# Nanobody variants against the Nob1 PINc domain

The target is the PINc domain of endoribonuclease Nob1 from Pyrococcus abyssi.

Target sequence: LKLVLDSSVFIQGLDIEGYTTPKVVDEVKDRESRILLESLISSGKVKVVEPSKEALRAVKNAALKTGEIEELSEADLEVLALAYELKAEVFSDDYNVQN

Starting nanobody, numbered sequentially along the chain: QVQLVESGGGLVQPGGSLRLSCVASGFTARERFLGYMGWFRQAPGKEREGLSRIGLFLGDYTSYSDSVKGRFTISRDNAKNTVYLQMNSLKPEDTAVYYCARLRNYRLSTGSADYWGQGTQVTVSS

All structures and outcomes here come from computed predictions of the interface, not from measurements.

## 1. A29F/Y61R

A29F/Y61R ranks far lower than the starting design, which remains the running best. Before the changes, Ala29 in CDR1 lies against the target's Glu68, Glu71 and Leu72, and Tyr61 in CDR2 meets target Lys87. The variant cannot be placed reliably, so its contacts are unknown, although a phenyl ring may crowd the space around position 29.

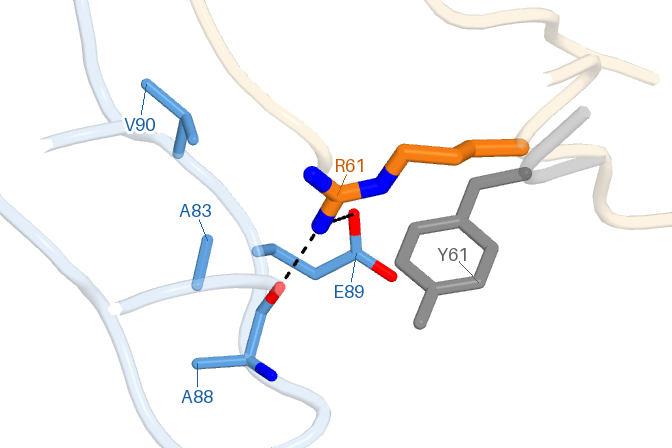
Y61R near target Ala83, Ala88, Glu89 and Val90, with the old binder laid onto the new pose (old side chain gray, new orange, target residues blue). In every panel, a dashed line is a polar contact in that particular model; some don't hold up in repeat predictions, and the text doesn't count them.

## 2. Y106P

Y106P, in CDR3, is predicted to be beneficial and becomes the running best. Proline keeps the tyrosine's contacts with target Glu89 and Phe91 but gives up Leu1 and Leu3. Binder Arg104 and Asn105 gain packing against target Asp93 and Phe91, respectively, and binder Glu31 gains a hydrogen bond to target Asn96. Proline's restricted backbone may hold the loop in a shape that suits its neighbors.

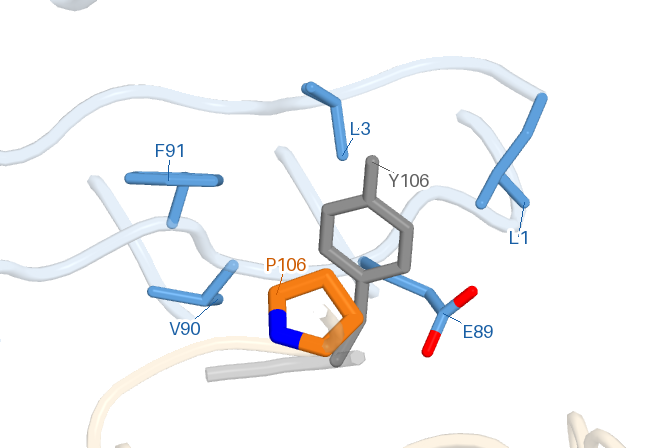
Y106P with target Leu1, Leu3, Glu89 and Phe91.

## 3. A29R/R107K

A29R/R107K gives a large predicted loss and is dropped. In the running best, Ala29 makes a backbone hydrogen bond to target Glu71, and Arg107 in CDR3 rests on target Phe91. No dependable binding geometry emerges for the variant. A second loss involving a larger residue 29 suggests limited room there, though neither change is isolated.

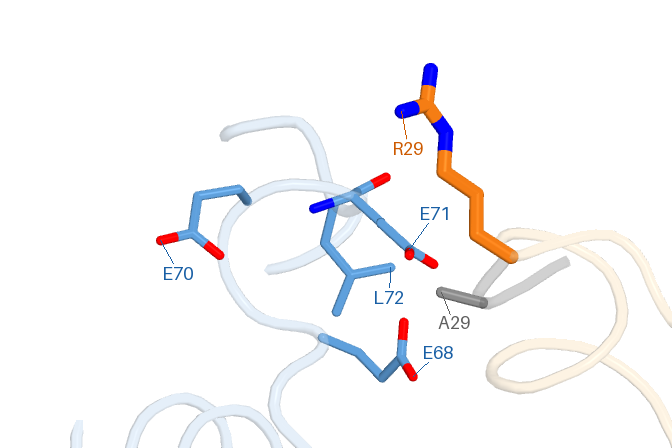
A29R with target Glu68, Glu70, Glu71 and Leu72.

## 4. R107I

R107I is predicted to be neutral and is not kept. Isoleucine touches target Phe91 as arginine does, suggesting that this contact needs no positive charge. Elsewhere, binder Leu58 gains contact with target Ala83, while binder Ala29 loses its backbone hydrogen bond.

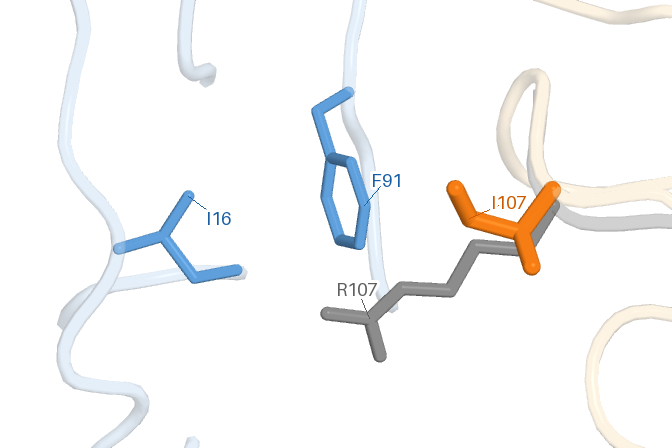
R107I with target Ile16 and Phe91.

## 5. A29E/L58I

A29E/L58I comes out far behind in the prediction and is discarded. Leu58 in CDR2 sits against target Val59 and Tyr84 in the running best, but the variant's placement is too uncertain for comparison. Glutamate at position 29 would bring bulk and negative charge beside target Glu68 and Glu71, a plausible cause, though Ile58 may contribute.

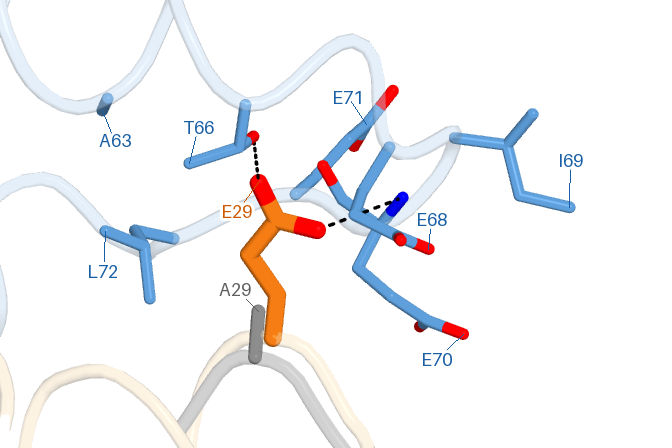
A29E with target residues including Glu68, Glu71 and Leu72.

## 6. Y36K

Y36K, in CDR1, is predicted to destabilize the complex greatly and is not kept. Lysine preserves the hydrogen bond to the backbone of target Val90 but loses the tyrosine's packing and hydrogen bond with target Glu89. The nanobody shifts, and its Arg30 loses a salt bridge to target Asp94. A charge complementary to Glu89 apparently cannot replace the aromatic ring against this strand.

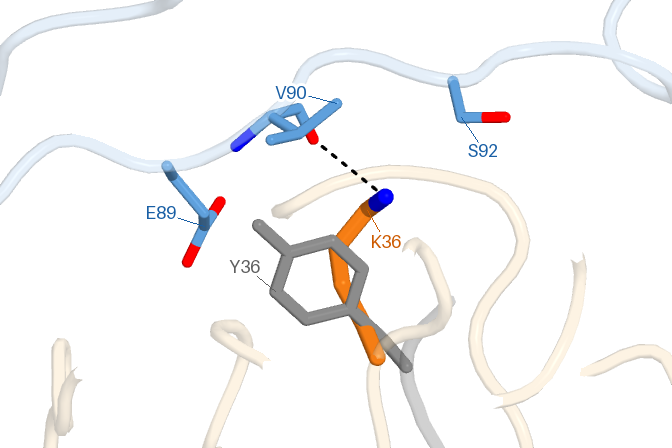
Y36K with target Glu89, Val90 and Ser92.

## 7. Y61W/R104W

Y61W/R104W ranks slightly lower, leaving the running best unchanged. Residue 61 moves from target Glu89 to Lys87. In CDR3, Trp104 lies against target Ser92 and Asp93, without the arginine's salt bridge to Asp93 or its contact with Tyr95. Several CDR1 contacts also disappear, so the small loss has no single clear source.

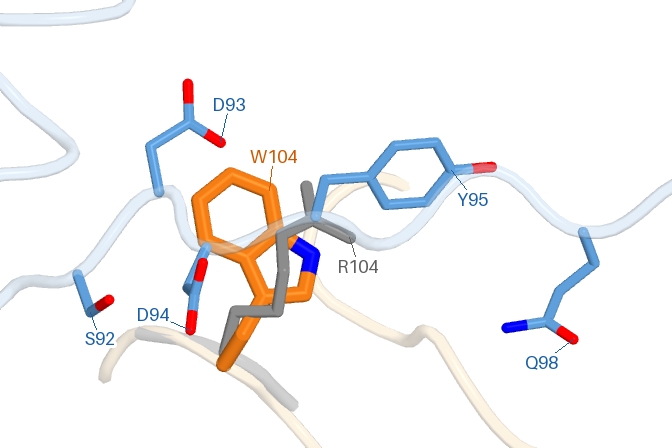
R104W with target Ser92, Asp93, Asp94 and Tyr95.

## 8. F33Y/Y61F

F33Y/Y61F gives a predicted gain, and both changes are carried forward. In CDR1, Tyr33 keeps the ring's contacts with target Ala63, Leu72 and Leu80 and adds hydrogen bonds to Thr66 and Glu68. Phe61 spans target Lys87, Ala88 and Glu89, where Tyr61 meets only Glu89. Either the polar bonds or the broader packing could account for the gain.

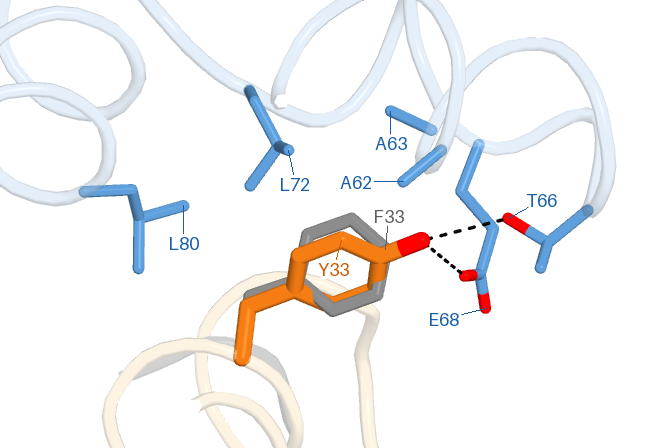
F33Y with target Ala63, Thr66, Glu68, Leu72 and Leu80.

## 9. G59L/R107I

G59L/R107I is predicted to be deleterious and is dropped. Gly59 in CDR2 has no lasting contact, whereas Leu59 reaches target Ala83; Ile107 stays on target Phe91. Binder Phe57 and Leu58 both lose contact with target Leu80, so CDR2 may be rearranging unfavorably, although other contacts form.

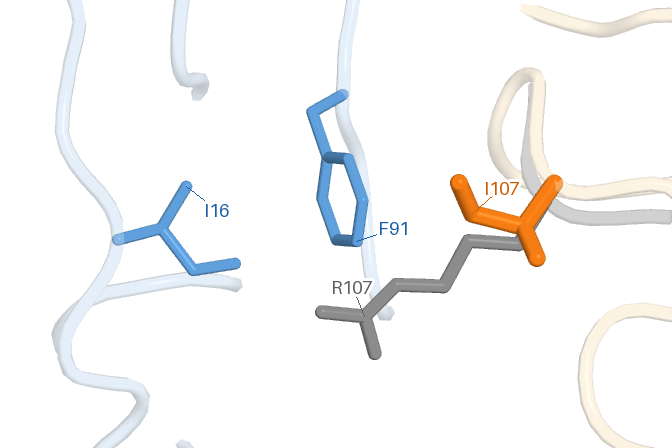
R107I with target Ile16 and Phe91.

## 10. P106Y/S112T

P106Y/S112T, both in CDR3, ranks lower and is not kept. Tyr106 recovers target Leu1 and Leu3, but binder Glu31 loses its hydrogen bond to target Asn96. Neither serine nor threonine at position 112 engages the target consistently. Together with variant 2, this suggests that proline's effect on the loop matters more than tyrosine's reach.

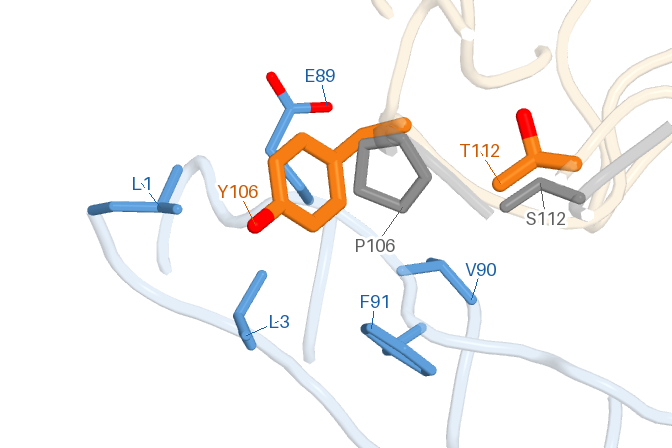
P106Y and S112T with target Leu1, Leu3, Glu89 and Phe91.

## 11. N105K/D114R

A large predicted loss follows N105K/D114R, and both CDR3 changes are discarded. Lys105 still touches target Phe91 but lacks the asparagine's hydrogen bond to the Ser92 backbone. Asp114 only grazes target Asn96, whereas Arg114 rests on Tyr95. Target Asp94 also exchanges its salt bridge with binder Arg30 for one with Arg102. The short amide may fit the target backbone better than lysine does, but either change could be responsible.

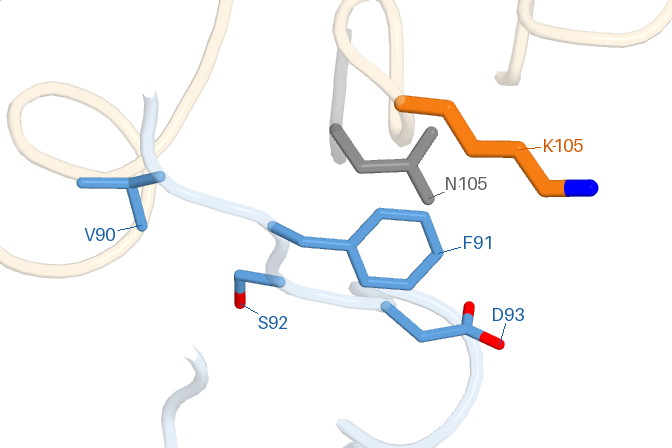
N105K with target Val90, Phe91, Ser92 and Asp93.

## 12. Y33F

Y33F comes out about level in the prediction, so Tyr33 stays. Phenylalanine loses the hydrogen bonds to target Thr66 and Glu68 but lies against both residues, as well as Ala63 and Leu72. The hydroxyl therefore seems dispensable, which points to Y61F as the likelier source of the gain in variant 8.

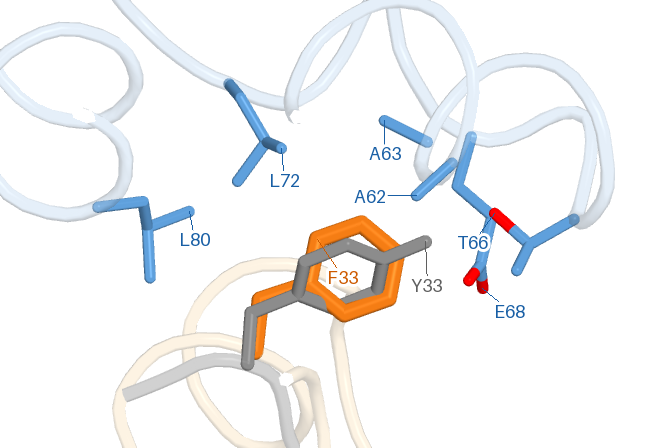
Y33F with target Ala63, Thr66, Glu68, Leu72 and Leu80.

## 13. G55S/G59L

G55S/G59L, both in CDR2, is predicted to stabilize the complex and becomes the running best. Ser55, like both glycines, makes no persistent target contact. Leu59 lies against target Tyr84 and Lys87, rather than Ala83 as in variant 9. Binder Phe57 gains target Val59, while binder Leu58 leaves target Leu80 and Ala83. Ser55 may steer the leucine toward a suitable nonpolar surface, but neither change is tested alone.

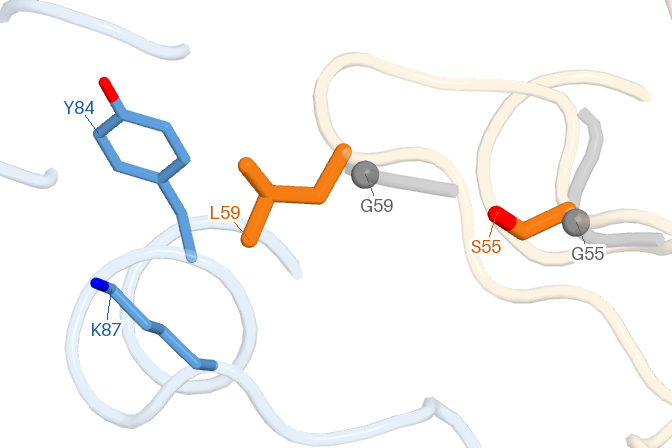
G55S and G59L with target Tyr84 and Lys87.

## 14. E31L/F61N

E31L/F61N is predicted to be neutral and is not carried forward. In CDR1, Leu31 trades the hydrogen bond to target Asn96 for packing against Val97 and Gln98. Asn61 replaces some of the ring's packing with hydrogen bonds to target Glu89 and the Ala88 backbone. These exchanges may each be tolerated or may offset one another.

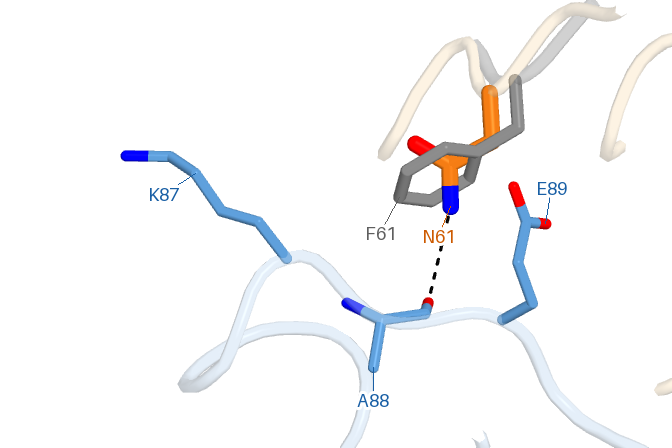
F61N with target Lys87, Ala88 and Glu89.

## 15. R104V/Y115Q

R104V/Y115Q, both in CDR3, ranks about the same, and the running best stands. Val104 keeps contact with target Tyr95 but loses the salt bridge to Asp93. Gln115 bonds to the backbone of target Gln98, whereas Tyr115 touches Asn96. The salt bridge appears replaceable, at least in this pairing.

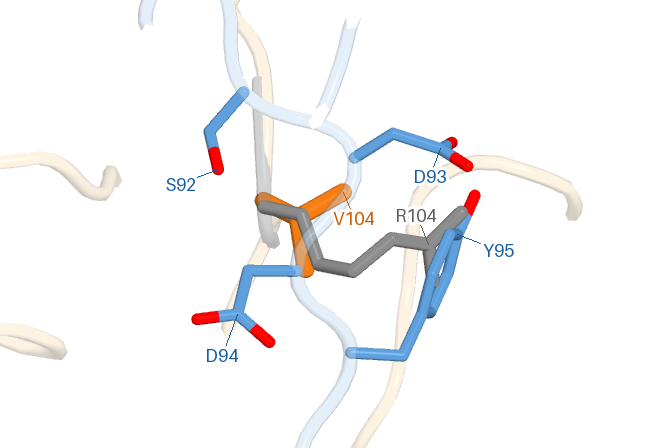
R104V with target Ser92, Asp93, Asp94 and Tyr95.

## Overall result and target preferences

Variant 13 is the best design overall. It carries F33Y/G55S/G59L/Y61F/Y106P, ranks far higher than the start and has a confidently predicted interface.

Final sequence: QVQLVESGGGLVQPGGSLRLSCVASGFTARERYLGYMGWFRQAPGKEREGLSRISLFLLDFTSYSDSVKGRFTISRDNAKNTVYLQMNSLKPEDTAVYYCARLRNPRLSTGSADYWGQGTQVTVSS

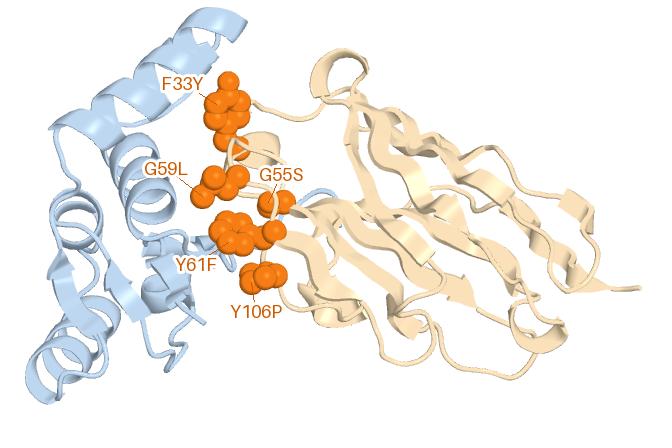
The final complex, with the target pale blue, the binder pale orange and side chains that differ from the start as orange spheres.

The predictions favor a binder that combines nonpolar packing with well-placed positive charge. Binder Tyr33, Leu34, Phe57, Leu58 and Leu59 cover the target's helical surface around Val59, Ala63, Leu80 and Tyr84. Binder Arg30 pairs with target Asp6, Asp76 and Asp94, Arg32 with Glu68, and Arg53 with Glu89, although no variant tests these arginines.

Along target Glu89 to Ser92, the predictions favor tyrosine at binder position 36, proline at 106 and, less certainly, asparagine at 105. Either phenylalanine or tyrosine serves at 33. Phenylalanine appears preferable to tyrosine at 61, and Leu59 is favored in combination with Ser55. Position 107 accepts isoleucine as a lone change, while 31, 61, 104 and 115 tolerate some paired changes in polarity.

The changes to avoid, by these predictions, are lysine at 36, the N105K/D114R and G59L/R107I pairs, and probably bulky or charged replacements for Ala29, each tested only alongside another change. Despite the acidic site, every variant that adds positive charge ranks far lower, which suggests that local fit matters more than net charge.